# Shaping a minibinder against ester cyclase

An isoleucine on a loop of ester cyclase offers a nonpolar foothold in a site otherwise rich in charged side chains. Our 94-residue minibinder faces this site with its second and third helices.

Target sequence: MENQKSKEELNKEVVVRWFTHFWGETVDLSIVDEIAAPDMLLKYSLHEPRNGREDIKAFMTDFRAAFPDLNFWGTADLIAEGDYVVGQWEGGGTHTGIAFGDFLAGSLPEATGRKMHFTGTTVLKVVDGKIVEEIGLDDGVTALTQLGLMKTV

Starting binder: MSNEELELMIEEFEEFLDEKEKELNELKKQPKNSPETKDLIKGMLKMIKNLRIEAKSYKKSAKNATPDEIAKRIKRLKRYMERLQKFVEKLKAQ

A model of the two together, with the target as the first chain:
Amino acid sequence: MENQKSKEELNKEVVVRWFTHFWGETVDLSIVDEIAAPDMLLKYSLHEPRNGREDIKAFMTDFRAAFPDLNFWGTADLIAEGDYVVGQWEGGGTHTGIAFGDFLAGSLPEATGRKMHFTGTTVLKVVDGKIVEEIGLDDGVTALTQLGLMKTV
Amino acid sequence: MSNEELELMIEEFEEFLDEKEKELNELKKQPKNSPETKDLIKGMLKMIKNLRIEAKSYKKSAKNATPDEIAKRIKRLKRYMERLQKFVEKLKAQ
């Protein structure tokens, strides 16, 4: 009993490692080879969907080339049931790097100096210790407004 | 594109990053840097750190890459070199 973790507990551990090494302050993209499924879907409302390990690594490299201080962290305990893990998070970064064209709403020229800080909720599906889906709904209105790519009327 | 071409590109990319890090560290020493310029240099140095991580990942997985993956990696590394070179030149011209 005390030496055996539930599927949900194991899945939360996978997700904690993923958030730490992919989305966190100290990125290590080898985590993608270790725990992303070969066909993993990564989908956030701000960006085009990504499929597969190579596309996912490229997405994060592009993001961090524009926002070198990019960092996201959890704001509540993970919720898990069956194959699904849900996380609430916040974070962002400062646009001090290269030009960035990966937002669906528009692009940033080089080093605008603009800062974004926003929140979101993400659902991850974990199968046999591998993440097969990461689908998040981010507060894009806040992020894009802060970056000057959207304004209130 | 071949694994040998990718391995050579990764070596070139790593040498390029070493060169740009050196240039940025020299620019960092200039006493006339505005606070904005200091922040830009700091950001670019952190970006170089992140790009080394990607190069290491490509090196680690190079033997298993398909021809399409190899071509995409080479193109991406070239794009980063072009963008970083342009950005550093812009800082030098200030």
């Amino acid at each position: 009993m005390e030496n055996q973790k539930s599927k949900e507990e194991l899945n939360k551990e996978v997700v904690v490692r993923w958030f730490t090494h992919f989305w966190g302050e100290t990125v290590d993209l080898s985590i993608v080879d270790e725990i992303a499924a070969p066909d993993m879907l990564l989908k956030y409302s701000l960006h085009e969907p990504r499929n597969g390990r190579e596309d996912i690594k490229a997405f994060m490299t592009d993001f961090r080339a524009a926002f070198p201080d990019l960092n996201f962290w959890g704001t509540a305990d993970l919720i898990a049931e069956g194959d699904y893990v849900v996380g609430q998070w916040e974070g962002g970064g400062t646009h001090t790097g290269i030009a960035f064209g990966d937002f669906l709403a528009g692009s940033l020229p080089e080093a605008t100096g603009r800062k974004m800080h926003f929140t979101g909720t993400t659902v991850l599906k974990v199968v046999d210790g591998k993440i097969v889906e990461e689908i998040g709904l981010d507060d894009g209105v806040t992020a894009l407004t802060q970056l000057g790519l959207m304004k209130t009327v | 594109m071949s694994n040998e071409e990718l391995e050579l590109m990764i070596e070139e990319f790593e040498e390029f990053l070493d060169e740009k890090e050196k240039e940025l560290n020299e620019l960092k020493k200039q006493p006339k840097n505005s606070p904005e310029t200091k922040d830009l240099i700091k950001g670019m140095l952190k970006m170089i750190k992140n790009l080394r991580i990607e190069a290491k990942s490509y090196k680690k997985s190079a033997k298993n890459a398909t021809p399409d993956e190899i071509a995409k990696r080479i193109k991406r590394l070239k794009r980063y070199m072009e963008r970083l070179q342009k950005f550093v030149e812009k800082l030098k011209a200030q």

Every structure and outcome here is computed, with nothing measured. Each candidate is compared with the parent sequence, meaning the best design so far.

## G43A

In which direction does G43A push predicted binding? Downward. G43, in binder helix 2, grazes the target's P68 and T96, and with alanine the complex cannot be modelled reliably. Even a methyl group may crowd these loops, so glycine stays.

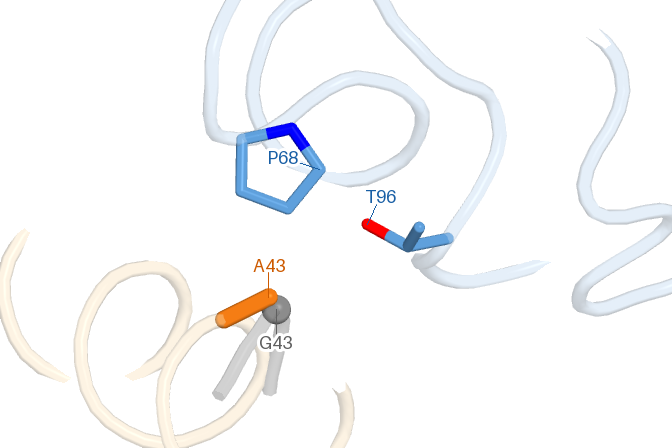
G43A beside P68 and T96, with the old side chain gray, the new one orange and target residues blue. Each close-up shows one of several predicted models, with close polar atoms joined by dashes; the description keeps to bonds found in a majority of the models.

## G43Q and R73Q

Is predicted binding diminished with G43Q and R73Q? Yes, and no dependable pose emerges. Glutamine adds bulk near the target's P68 and T96, while helix 3 loses the charge behind R73's salt bridge to target E54. Either substitution could be responsible, and neither is kept.

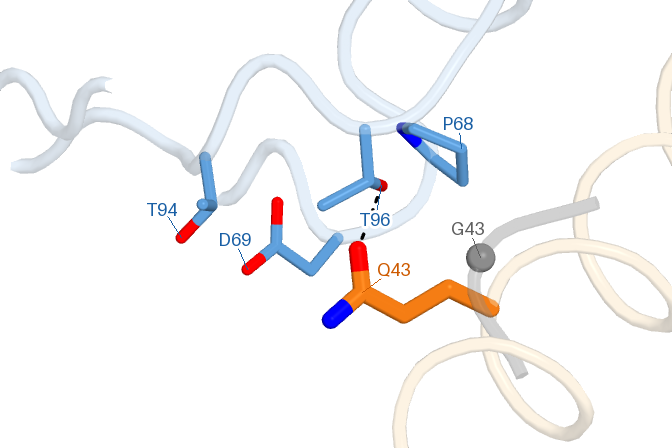
G43Q with target residues P68, D69, T94 and T96.

## R83L and L84M

Would R83L and L84M compromise the binder's hold? Unlikely; the hold is predicted to tighten. In helix 3, leucine takes over arginine's packing against target I98, which M84 now brushes where L84 had no lasting contact. Nonpolar neighbours plausibly suit an isoleucine, though the credit cannot be divided.

Elsewhere, binder R76 gains a hydrogen bond to the target's A58 backbone, and binder E69 settles against the like-charged target E54. Both substitutions enter the parent sequence.

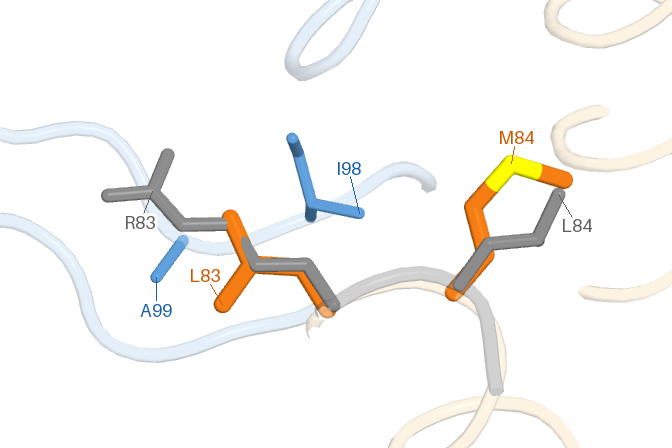
R83L and L84M with target residues I98 and A99.

## Y80N and K90H

Is the candidate with Y80N and K90H predicted to bind more tightly or more loosely than the parent sequence? More loosely, with its placement uncertain. In helix 3, Y80 rests on the target's T61 and I98 and hydrogen-bonds to D62, including its backbone, while K90 pairs with target E110. Asparagine lacks the ring's reach and histidine is mostly uncharged, so either could cost contacts. Both are dropped.

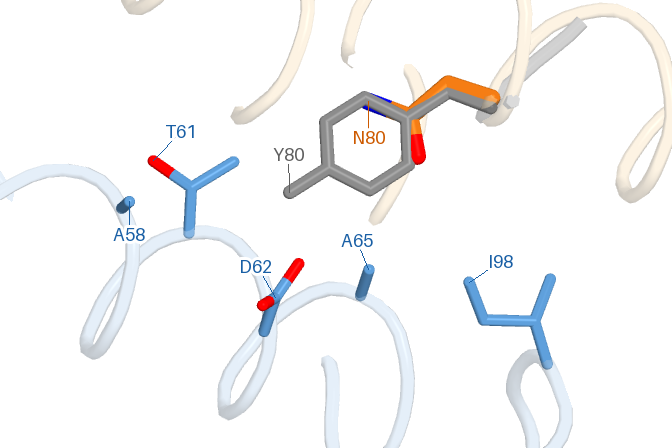
Y80N laid onto the earlier pose, with target residues A58, T61, D62, A65 and I98.

## L51M and R79V

Could L51M and R79V boost affinity? No, predicted binding falls sharply, and the binder finds no convincing position. In the parent sequence, L51 in helix 2 only skims target T61, and R79 in helix 3 has no persistent partner. These sparse contacts do not explain the loss. Neither substitution is kept.

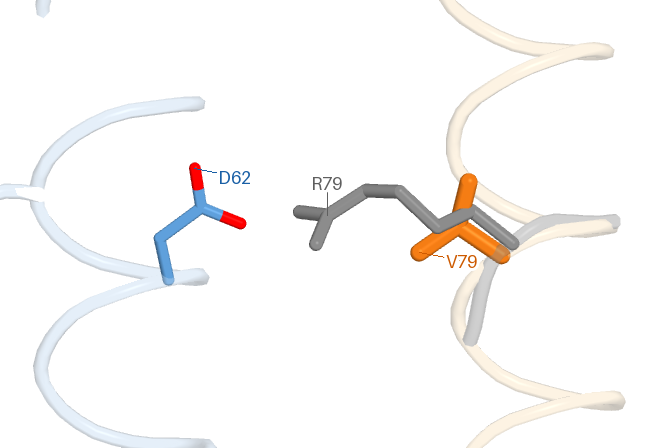
R79V laid onto the earlier pose, with target residue D62.

## G43A

Does G43A help or hurt predicted binding now that L83 and M84 are present? It hurts badly. Glycine's light touch on the target's P68 and T96 again gives way to an unreliable model, consistent with too little room for a side chain. G43 remains.

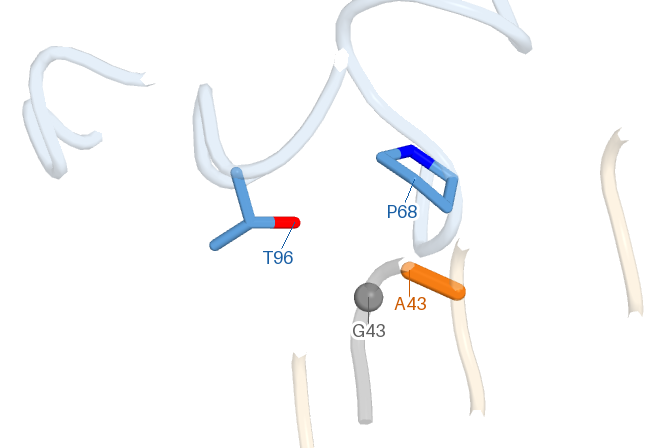
G43A with target residues P68 and T96.

## E69D and Y80L

Which way do E69D and Y80L move predicted binding? Down. In helix 3, the shorter D69 stops packing against target E54 yet keeps a negative charge near it. L80 cannot make tyrosine's hydrogen bonds to target D62, and only grazes that residue, T61, A65 and I98.

New packing by binder R76 on T61 and F87 on E110 apparently fails to compensate. Losing Y80 is a plausible cause, but it is not tested alone. The parent sequence stands.

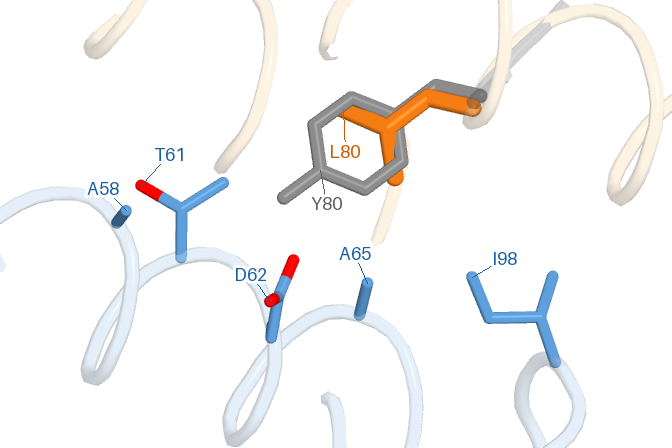
Y80L with target residues A58, T61, D62, A65 and I98.

## R73H

Does R73H diminish predicted binding? No, it enhances it. Arginine's salt bridge to target E54 disappears, and histidine finds no regular partner. However, the like-charge encounter between binder E69 and that same glutamate also disappears. This relief may offset the lost bridge in this setting. H73 is carried forward.

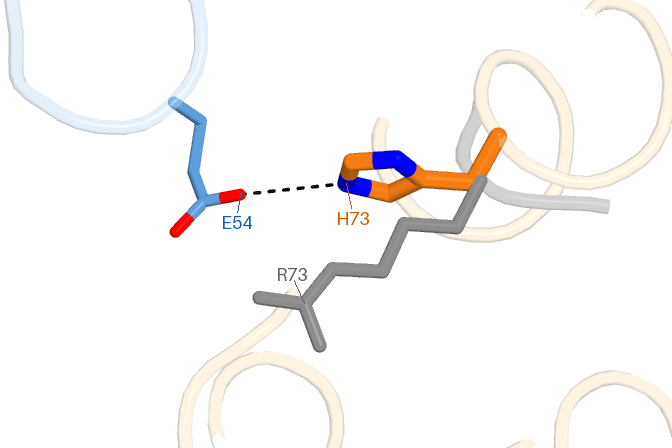
R73H with target residue E54.

## F87Y

Is F87Y likely to weaken the binder's grip? No, the modelled grip grows firmer. F87, in helix 3, lies against target A111, whereas tyrosine packs against I98 and E110 and hydrogen-bonds to E110. An aromatic ring with a polar tip seems suited to this mixed patch.

The pose also shifts. Binder N50 meets the target's L29 and T61, and L51 meets T61, while L40 leaves T96, and K46 and M47 leave P68. The gain may therefore reach beyond the new hydroxyl. Y87 joins the parent sequence.

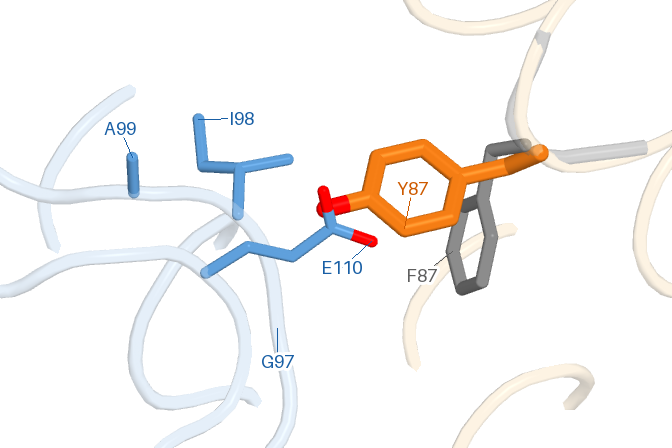
F87Y with the old binder laid onto the new pose, showing target residues G97, I98, A99 and E110.

## Y87R

Should we expect tighter or looser binding from Y87R? Much looser, by prediction, with no trustworthy pose. Arginine could in principle pair with target E110, but it gives up the ring that packs there and against I98. Shape appears to matter more than opposite charge, and tyrosine stays.

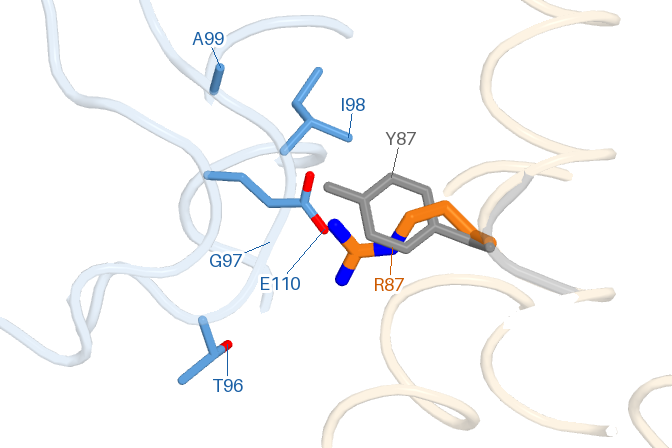
Y87R laid onto the earlier pose, with target residues T96, G97, I98, A99 and E110.

## R79N

Could R79N raise affinity? No, predicted binding stays about level. In the current parent sequence, R79 forms a salt bridge with target D62, while asparagine makes no sustained contact. That bridge seems dispensable, but with nothing gained, R79 is retained.

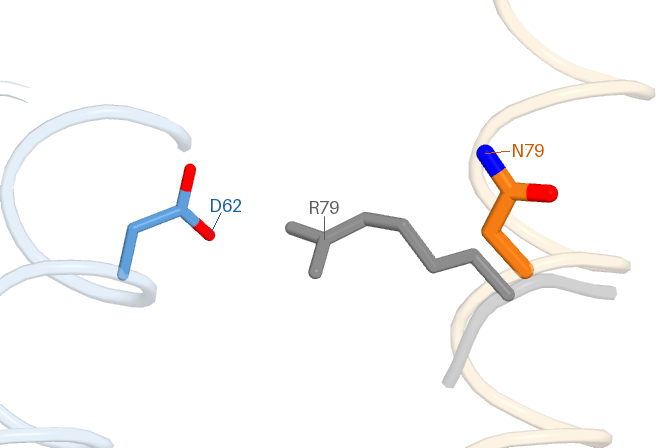
R79N with target residue D62.

## M47I and K49M

Do M47I and K49M help or hurt? They hurt predicted binding greatly, leaving the pose unresolved. In helix 2, M47 nestles against target A65, and K49 just reaches target V27. Branched isoleucine may fit poorly where flexible methionine sits, although K49M could also contribute. Both are discarded.

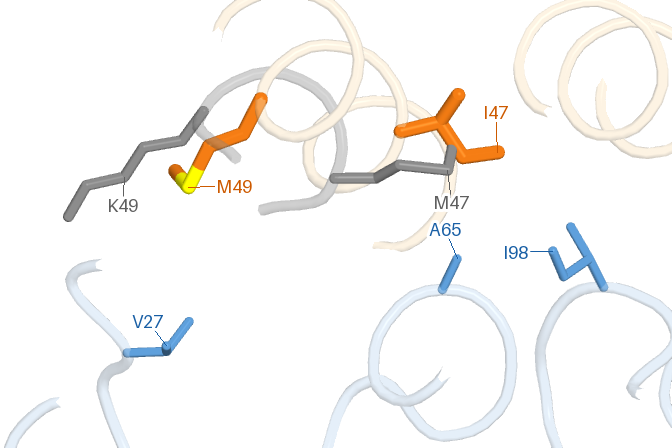
M47I and K49M laid onto the earlier pose, with target residues V27, A65 and I98.

## S57D

Where does S57D send predicted binding? Upward. The binder's S57, in helix 2, hydrogen-bonds to the target's K57, and aspartate turns that link into a salt bridge. Binder I53 also comes to rest against the lysine. These gains seem to outweigh placing a negative charge near target D33, and D57 is adopted.

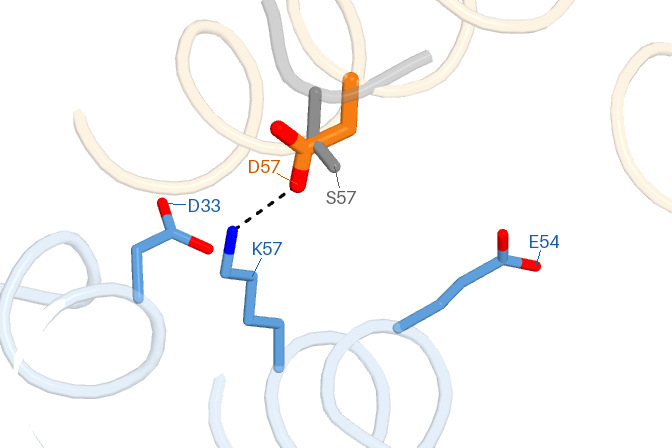
S57D with target residues D33, E54 and K57.

## M44N and H73R

Is predicted binding reduced by M44N and H73R? No, it is greatly enhanced. In helix 2, M44 has no stable contact, but asparagine hydrogen-bonds to the backbone of target T96. H73, by now hydrogen-bonded to target E54, gives way to arginine and a restored salt bridge.

Binder L40 gains packing on the target's T96 and A111, and K46 returns to P68, while N50 leaves L29 and T61, and L51 leaves T61. Since the earlier move away from arginine was favorable, N44 is a tempting explanation, but the surroundings have changed and neither substitution is isolated here. Both are kept.

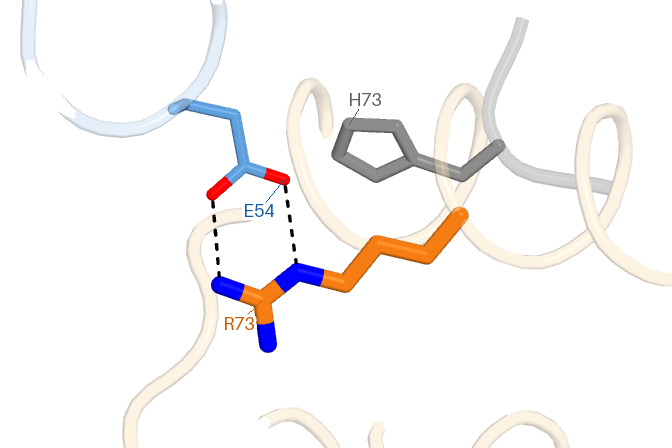
H73R with target residue E54.

## Y87R

Would Y87R compromise the hold of this parent sequence? Yes, severely, in the prediction. Y87 now hydrogen-bonds to the target's T96 backbone and lies against T96, G97, I98, E110 and A111. Arginine instead bonds to the backbone of target A65, and the pose shifts.

Binder N50 gains backbone hydrogen bonds to the target's V27 and L29, but L40 loses T96 and A111, and K46 loses P68. The ring appears to anchor the binder on these loops, so Y87 remains.

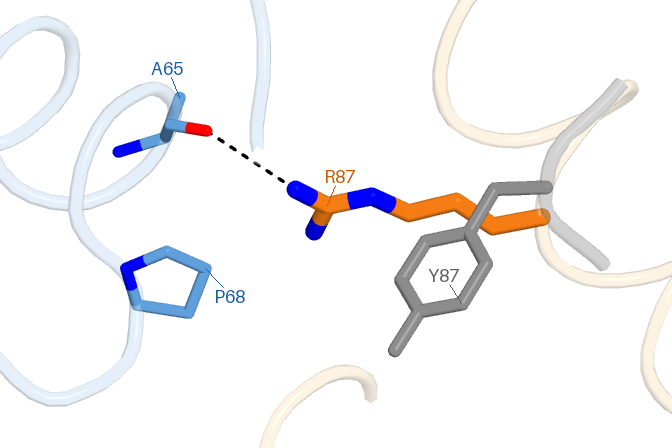
Y87R with the old binder laid onto the new pose, showing target residues A65 and P68.

## What this target wants

The best design is the candidate made with M44N and H73R. It differs from the start by M44N, S57D, R83L, L84M and F87Y, and is predicted to bind far better, with a confidently modelled interface.

Final binder: MSNEELELMIEEFEEFLDEKEKELNELKKQPKNSPETKDLIKGNLKMIKNLRIEAKDYKKSAKNATPDEIAKRIKRLKRYMELMQKYVEKLKAQ

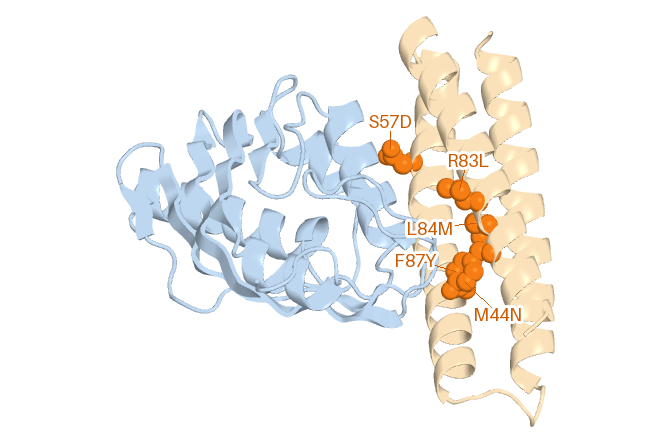
The final complex, with the target pale blue, the binder pale orange and side chains that differ from the start as orange spheres.

The predictions favor covering the target's I98 with nonpolar and aromatic side chains from binder M47, Y80, L83 and Y87. Tyrosine at 87 has the clearest support, and both tyrosines combine packing with hydrogen bonds. Nearby, the favored design has a short polar N44 bonding to the target's T96 backbone, with L40 packed alongside.

Among charges, the predictions favor aspartate at binder position 57, facing target K57. Binder R76 and K90 pair with the target's D62 and E110, though neither is tested alone. Position 73 can take arginine or histidine depending on context, and R79's salt bridge appears optional.

The predictions argue against enlarging G43 or putting arginine at 87. They also suggest caution in replacing M47 or Y80, although those losses come only from paired substitutions.